The target is a lipocalin-like domain-containing protein from Flavobacterium, with this sequence: MKRSLFLGGMAVLLFACSSPIPEKDLVKLNGYWEITKAEHPEGEPIDYKASTTVDYLQIKGKSGFRQKVMPQLDGTFRTNTLQEKITLKDSNATWYLHYQTDYGRWKEALVKLSDSVLVLKNDENIEYRYKKFKPFSRK

The starting design is a 93-residue minibinder: MKESKEEIAKKLLENAKEMLEDVKKYGMKIIAELLKKVIKLLEENNSKENLKEALEFIIETALTPIVYGDHRGKLQRQVDILIAKVKALLAMQ

Predicted structure:
Amino acid sequence: MKRSLFLGGMAVLLFACSSPIPEKDLVKLNGYWEITKAEHPEGEPIDYKASTTVDYLQIKGKSGFRQKVMPQLDGTFRTNTLQEKITLKDSNATWYLHYQTDYGRWKEALVKLSDSVLVLKNDENIEYRYKKFKPFSRK
Amino acid sequence: MKESKEEIAKKLLENAKEMLEDVKKYGMKIIAELLKKVIKLLEENNSKENLKEALEFIIETALTPIVYGDHRGKLQRQVDILIAKVKALLAMQ
């Protein structure tokens, strides 16, 4: 029995395929988002089971705002007039939310976006994970 | 082992003071002023009226949009704790 001159090396090429979020999907940002986790790779994560506020995002084209709102049992939201202005920018196939308030500017990378999940990552590599929040039904 | 009103009130004040020191360190002046009003009310007394007024300032804190950078998650948890404790005290009135 002679050894085959087996030519076939198995080259397993592992490509990290992270598909860019298409511009058409940015409309999925619209709505209410409840934070579920804040996570630093080298720090202690913060897990949220229930939050008193959620984030309301309204995006029209590549502009909009984020506003904290407090859901009420009657299905309304308690708010104030304060908003974080949002500009969406594409950089190296990654969408960024650029925020502006009277106190400053910062940005978050759009890591994941679906109808039910939102993940944002800031420049300190803190990931903020959200689930879609459904407003309470009226009694 | 249920906590007494006095224990909850003491922890509420401690939590508010801790959050005030954090937001001062981060340079968040508007939130610091709101928390100073909360602390002043809680130090005066824990009457129903003072607790309701403190809750309004805590809710305004919770609704203030914030450049927190890497502090946003912690600060949101802190304000949620303040809200929960004030509501617990009000429910015990």

The site lies across several target strands and their neighbouring loops. It offers aromatic residues (Y48, Y103, W106, Y128), charged residues (R66, K68, R78, E108) and small polar ones (S51, T52, T53, N80). The binder meets it mainly with helix 3, helix 4 and the loop between them.

All structures and binding effects here are computed and would need checking by experiment. Each trial mutates the best binder so far, called the reference, and is compared with it.

## Trial 1

The mutations are E to Y at position 60, L to S at 63 and D to S at 70. E60 and the L63 backbone hydrogen-bond to target N80, the L63 side chain packs against target V69, R78 and T79, and D70 lies against target E124. The predicted loss is large, and no reliable pose emerges. Disturbing helix 3's hold around N80 may be responsible.

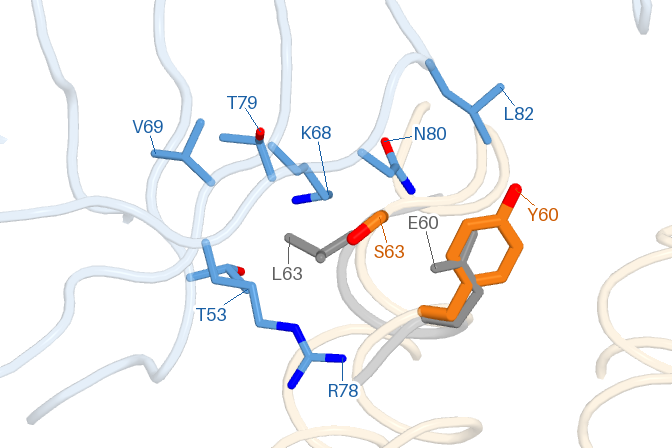
L63S and E60Y, laid onto the reference pose near target V69, R78 and N80, with old side chains gray, new ones orange and target residues blue. Only one of the repeated predictions is pictured each time, with dashes for its possible hydrogen bonds; the description keeps to bonds found in a majority of the models.

## Trial 2

This trial changes L to M at position 63 and Q to E at 76, where the glutamine hydrogen-bonds to target K68. The variant is expected to be a much weaker binder. E76 forms a salt bridge with K68, but M63 gives up target V69 and the backbone bond to N80, and binder E60 loses its N80 bond too. The new charge pair apparently cannot make up for a less well seated helix 3.

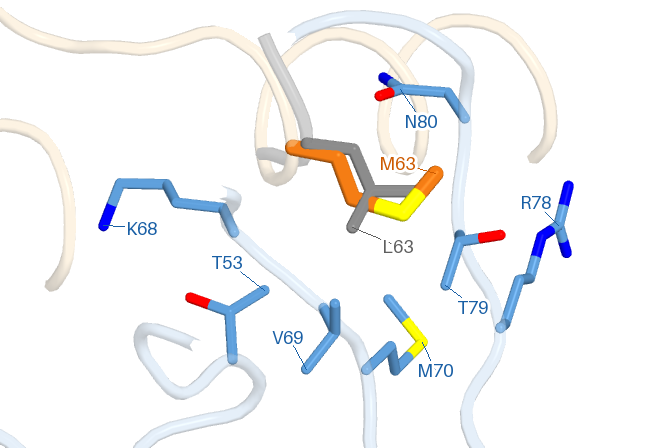
L63M beside target V69, R78, T79 and N80.

## Trial 3

Helix 4 takes R to Y at position 77 and I to Y at 83. R77 only grazes target I46, D47 and Y48, while I83 rests on target T52. Predicted binding is improved. Y77 settles against I46, and Y83 reaches target M70 as well as T52. Broad rings plausibly cover these nonpolar surfaces better, though their contributions are not separated. This variant becomes the reference.

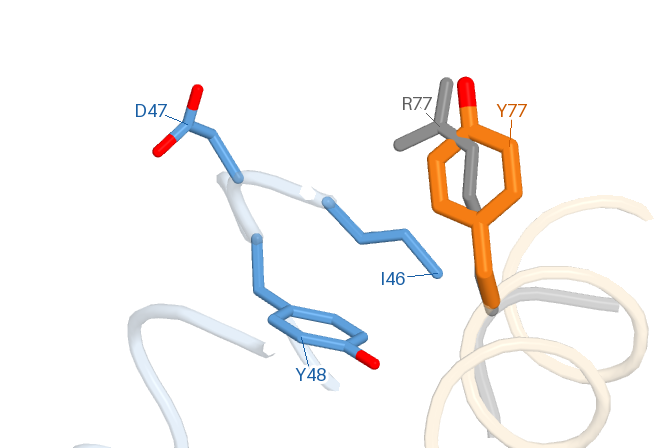
R77Y beside target I46, D47 and Y48.

## Trial 4

The mutations are A to N at position 62, which lightly brushes target T52, T53 and K68, and D to N at 70, against target E124. The pair is predicted to impair binding. N62 hydrogen-bonds to T52, T53 and K68, and N70 stays on E124. However, binder G69 loses its backbone bond to target Y128, and binder D80 its bond to the T52 backbone. The added bonds may come at the expense of better ones.

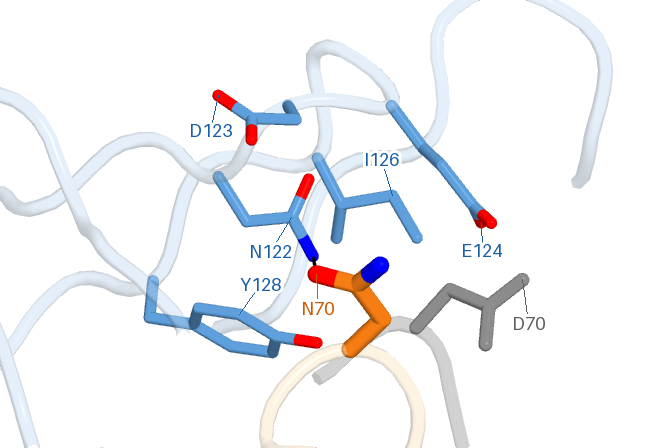
D70N near target N122, E124 and Y128.

## Trial 5

Here the changes are I to W at position 59, which packs against target M70 and R78, and Y to L at 77, which covers target I46. Predicted binding is sharply reduced. W59 keeps the same partners, L77 hardly reaches I46, and binder L63 loses its backbone bond to target N80. The bulky tryptophan may nudge helix 3 out of place.

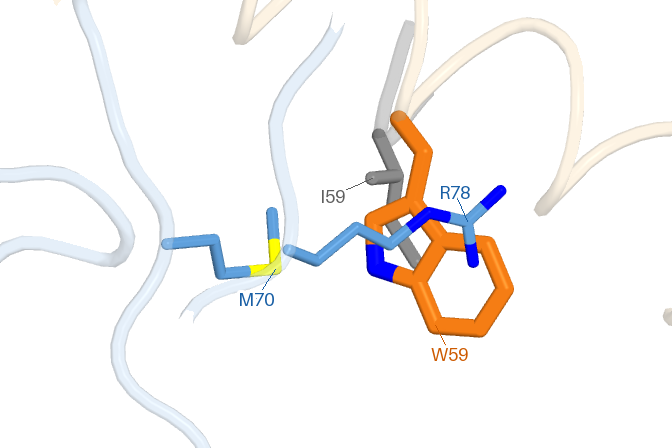
I59W beside target M70 and R78.

## Trial 6

Helix 3 receives E to I at position 56, I to L at 59 and L to A at 63. All the original residues touch target R78, E56 through a salt bridge. The combination is predicted to be severely damaging, and its placement is uncertain. Removing the charge and trimming the packing around R78 together probably leaves too little grip.

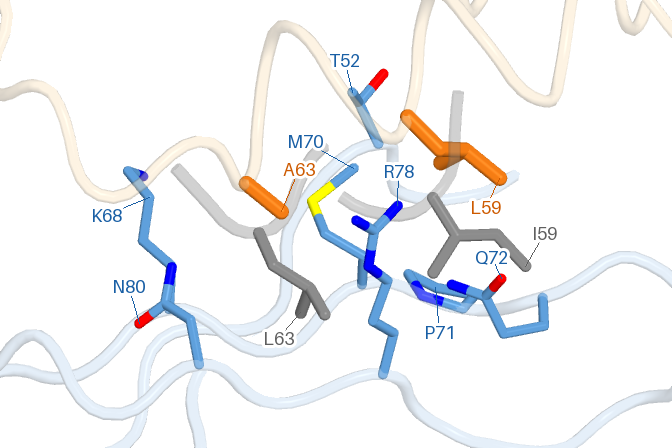
L63A and I59L near target M70, R78 and N80.

## Trial 7

The mutations are E to Y at position 56 and D to S at 80. E56 pairs with target R78, while D80 lies against target S51 and hydrogen-bonds to the side chain and backbone of T52. A large predicted loss follows, with no dependable pose. Each helix gives up a carboxylate that may help locate it.

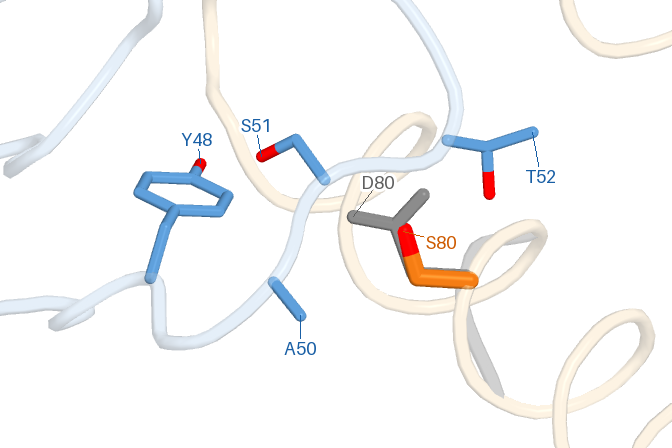
D80S, laid onto the reference pose near target S51 and T52.

## Trial 8

This trial makes V to I at position 67, which touches target Y103 and W106, and D to Y at 80, the partner of target S51 and T52. It is predicted to impair binding greatly. I67 keeps only W106, and Y80 trades its hydrogen bonds for contact with target A50. Binder Q76 and Y77 also lose their packing, suggesting that the ring displaces helix 4.

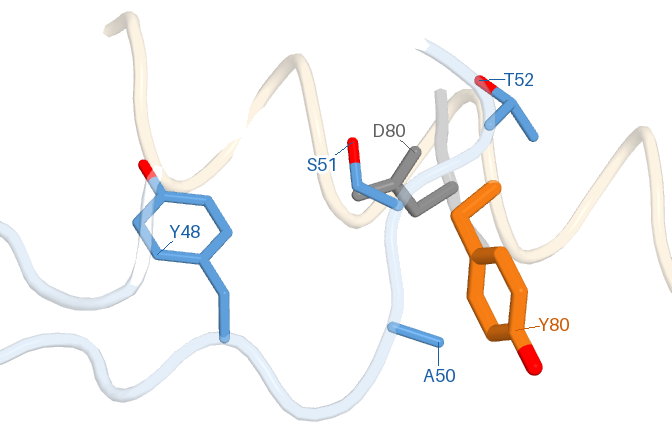
D80Y near target A50, S51 and T52.

## Trial 9

The changes are I to F at position 30, Q to V at 76 and D to T at 80. I30 rests on target Y103, Q76 lies on target Y48 and hydrogen-bonds to T53 and K68, and D80 bonds to target T52. The variant is expected to be a weaker binder. F30 makes only glancing contact, while V76 and T80 keep some packing without the hydrogen bonds. This polar patch seems to need more than shape.

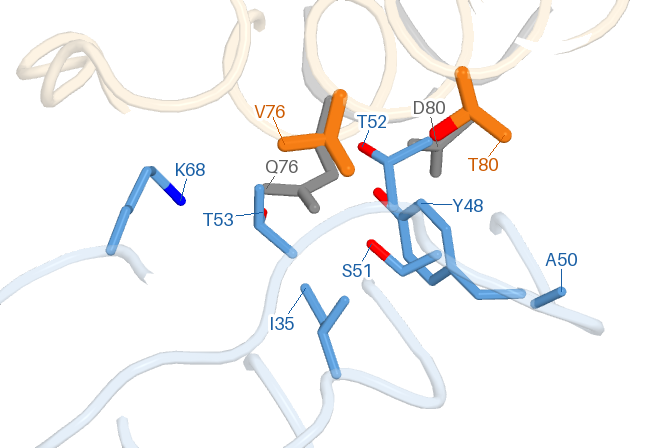
Q76V and D80T near target Y48, T52, T53 and K68.

## Trial 10

The mutations are L to A at position 63, against target V69, R78 and T79, and G to K at 73, whose backbone bonds to target Y48. Predicted binding is greatly reduced, and no trustworthy pose is found. Alanine removes packing, while lysine may bring an unwelcome charge near Y48. Either could be the cause.

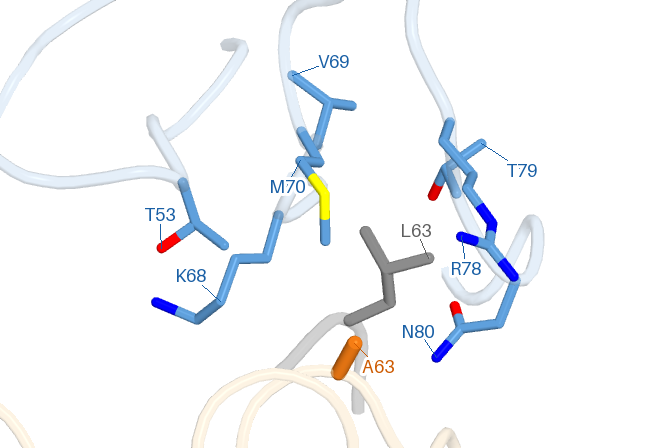
L63A near target V69, R78 and T79.

## Trial 11

This trial makes L to R at position 63, beside target R78, and R to K at 72. R72 forms a salt bridge with target E108 and a hydrogen bond with Y130, close to the like-charged R66. The pair is predicted to be highly damaging. The binder adopts a different pose, with R63 making no lasting contact and K72 meeting target E84 and W106. Repulsion between R63 and target R78 may drive the move.

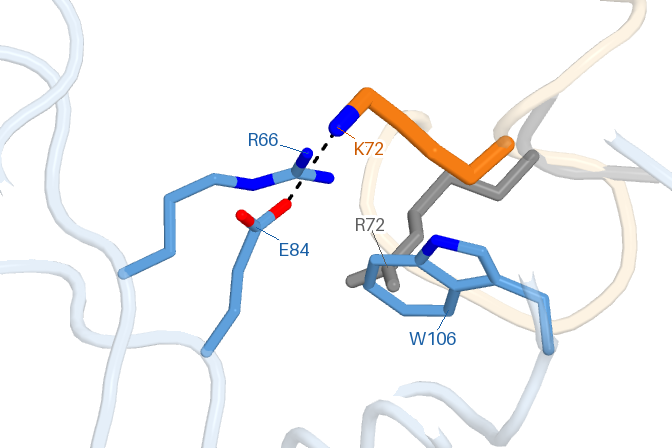
R72K near target R66, E84 and W106, with the old binder laid onto the new pose.

## Trial 12

The mutations are E to A at position 56, the salt-bridge partner of target R78, and D to E at 80, which bonds to target T52. The result is a predicted loss. E80 preserves the T52 bonds, whereas A56 loses touch with the target. The missing salt bridge is the likelier cause, although binder Q76 also slips off target Y48.

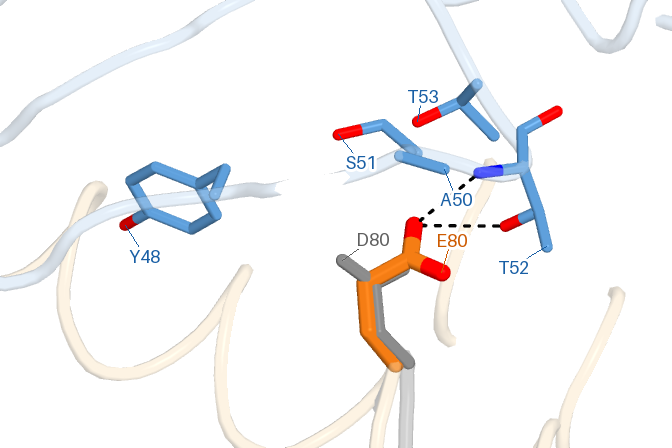
D80E beside target S51 and T52.

## Trial 13

The changes are L to Y at position 63, P to Q at 65 and Y to L at 77. L63 lies on target V69, R78 and T79, P65 on target L82 and E84, and Y77 on target I46. This is expected to be a far weaker binder, and its pose is unresolved. Tyrosine may crowd position 63 while the loop loses proline's rigidity.

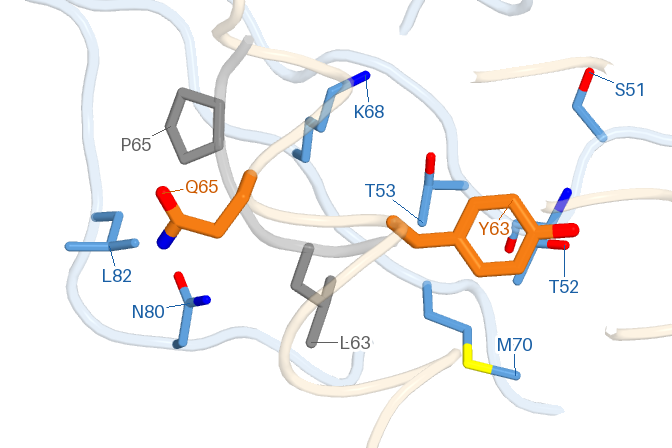
L63Y and P65Q, laid onto the reference pose near target K68, N80 and L82.

## Trial 14

This trial makes I to V at position 30, against target Y103, and R to V at 72, the partner of target E108 and Y130. Predicted binding is essentially unchanged. V30 still reaches Y103, and V72 packs against target Y128. The lost salt bridge may be offset by this packing and by relief of the repulsion from target R66. The reference stays.

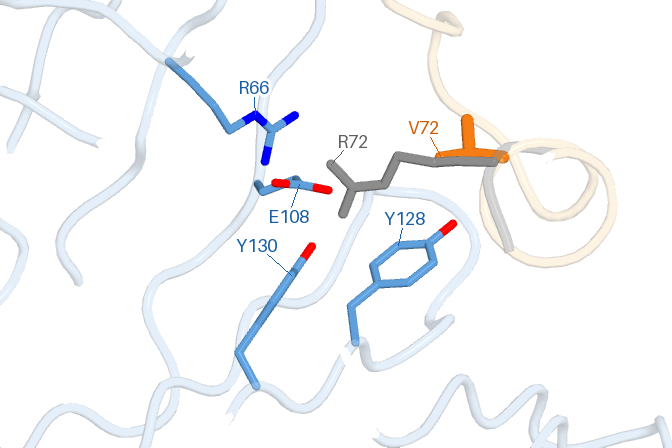
R72V among target R66, E108, Y128 and Y130.

## Trial 15

The mutations are I to M at position 59, L to A at 63 and D to Q at 70. I59 and L63 cover the target strand around R78, and D70 touches target E124. They are predicted to impair binding severely, leaving no convincing pose. Every variant with A63 has behaved this way, which points to lost packing, though alanine is never tried alone.

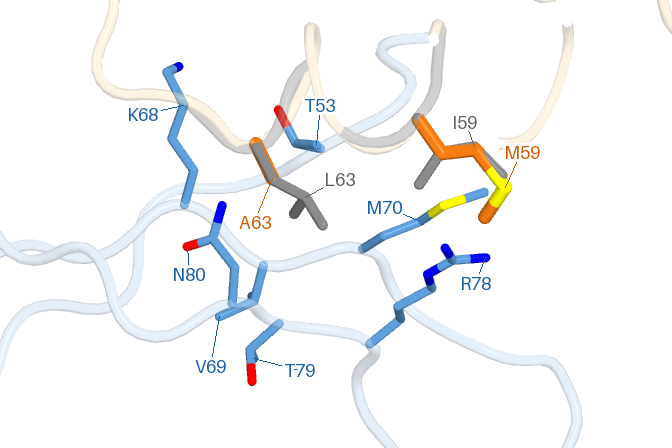
L63A and I59M, laid onto the reference pose near target V69, M70 and R78.

## Trial 16

The changes are L to T at position 63, P to A at 65 and G to F at 73. L63 packs around target R78, P65 touches target L82 and E84, and G73 bonds to target Y48 through its backbone. The set is predicted to be tolerated, with no clear gain. T63 hydrogen-bonds to target N80, and A65 loses contact. F73 keeps the Y48 bond and packs among target A38, H40, I46 and I126, perhaps compensating for the losses. The reference is kept.

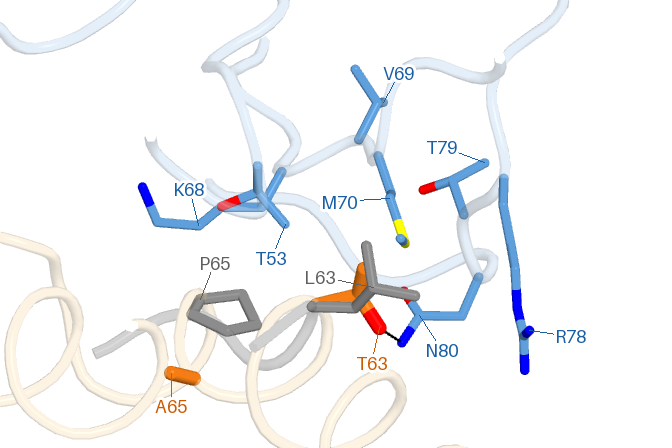
L63T and P65A near target V69, R78 and N80.

## Trial 17

This trial makes R to K at position 72, which pairs with target E108, and Y back to R at 77, on target I46. Predicted binding is about the same, so the reference stands. K72 loses the salt bridge but still bonds to target Y130, and R77 packs against I46. This hints that Y83 supplies much of the predicted gain in trial 3, and that R63 is the main problem in trial 11.

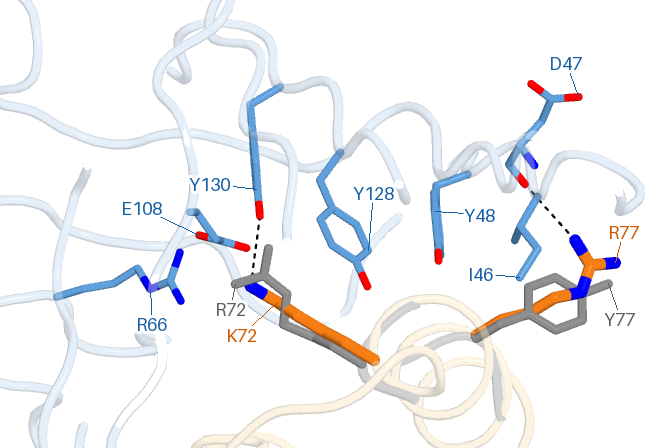
R72K and Y77R near target I46, E108, Y128 and Y130.

## Trial 18

The mutations are I to L at position 30, G to P at 69 and R to A at 72. I30 touches target Y103, the G69 backbone bonds to target Y128, and R72 bonds to target E108 and Y130. They are predicted to be tolerated, without displacing the reference. P69 keeps the Y128 bond, adds one to target N122 and packs against W106. That may balance the faint contacts of L30 and A72 and the loss of binder L63's bond to target N80.

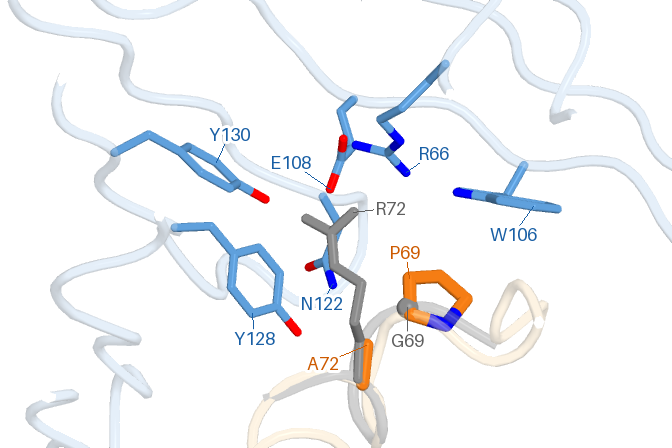
G69P and R72A near target W106, E108, N122 and Y128.

## Trial 19

The changes are G to P at position 69, D to N at 70 and K to V at 87. G69 bonds to target Y128, D70 lies against target E124, and K87 has no persistent target contact. The combination is predicted to be advantageous and becomes the reference. P69 retains its backbone bond, packs against target W106 and may stiffen the loop. N70 stays on E124 without a repelling charge. V87 remains off the target, so contacts explain no role for it. Neither P69 nor N70 brings a predicted gain in its earlier combination, and no single mutation can take the credit.

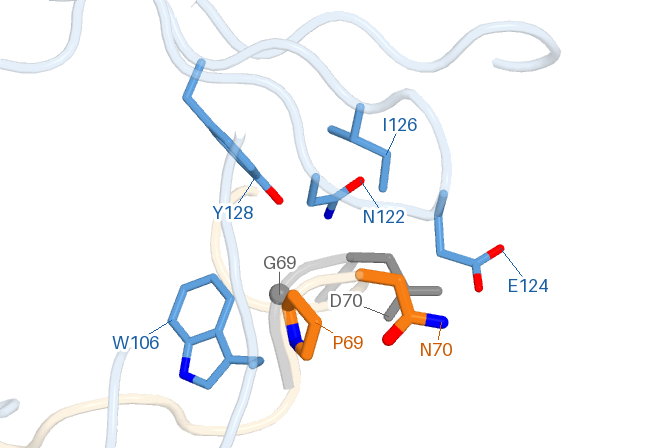
D70N and G69P near target W106, E124 and Y128.

## The final design

The best design is the trial 19 variant, which carries Y77 and Y83 from trial 3 along with P69, N70 and V87. Its interface is modelled with confidence, and it is expected to be a stronger binder than the start: MKESKEEIAKKLLENAKEMLEDVKKYGMKIIAELLKKVIKLLEENNSKENLKEALEFIIETALTPIVYPNHRGKLQYQVDILYAKVVALLAMQ

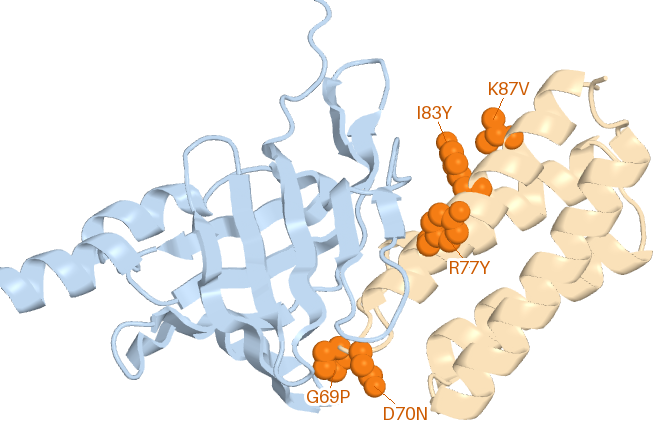
The final complex, with the target pale blue, the binder pale orange and side chains that differ from the start as orange spheres.

## What the target wants

On binder helix 3, the predictions favor an acid at 56 for target R78, with medium-sized branched hydrophobic residues at 59 and 63. Leucine at 63 looks especially hard to replace. Variants with A, S, M, R or Y there all show large predicted losses, and threonine is tolerated in a variant that also gains F73 packing.

In the binder loop, they favor proline at 69 against target W106, with its backbone bond to Y128 preserved, together with a neutral amide at 70 beside target E124.

On helix 4, they favor glutamine at 76 near target K68, aspartate at 80 to bond with T52, and tyrosine at 83 over T52 and M70. Position 77 accepts tyrosine or arginine against target I46, and position 72 is permissive despite its salt bridge.

Since mutations always come in groups, these preferences are inferences. The predictions argue against stripping the acids at 56 and 80, placing large rings at 59, 63 or 80, putting positive charge at 63, and adding polar contacts at the cost of existing backbone bonds.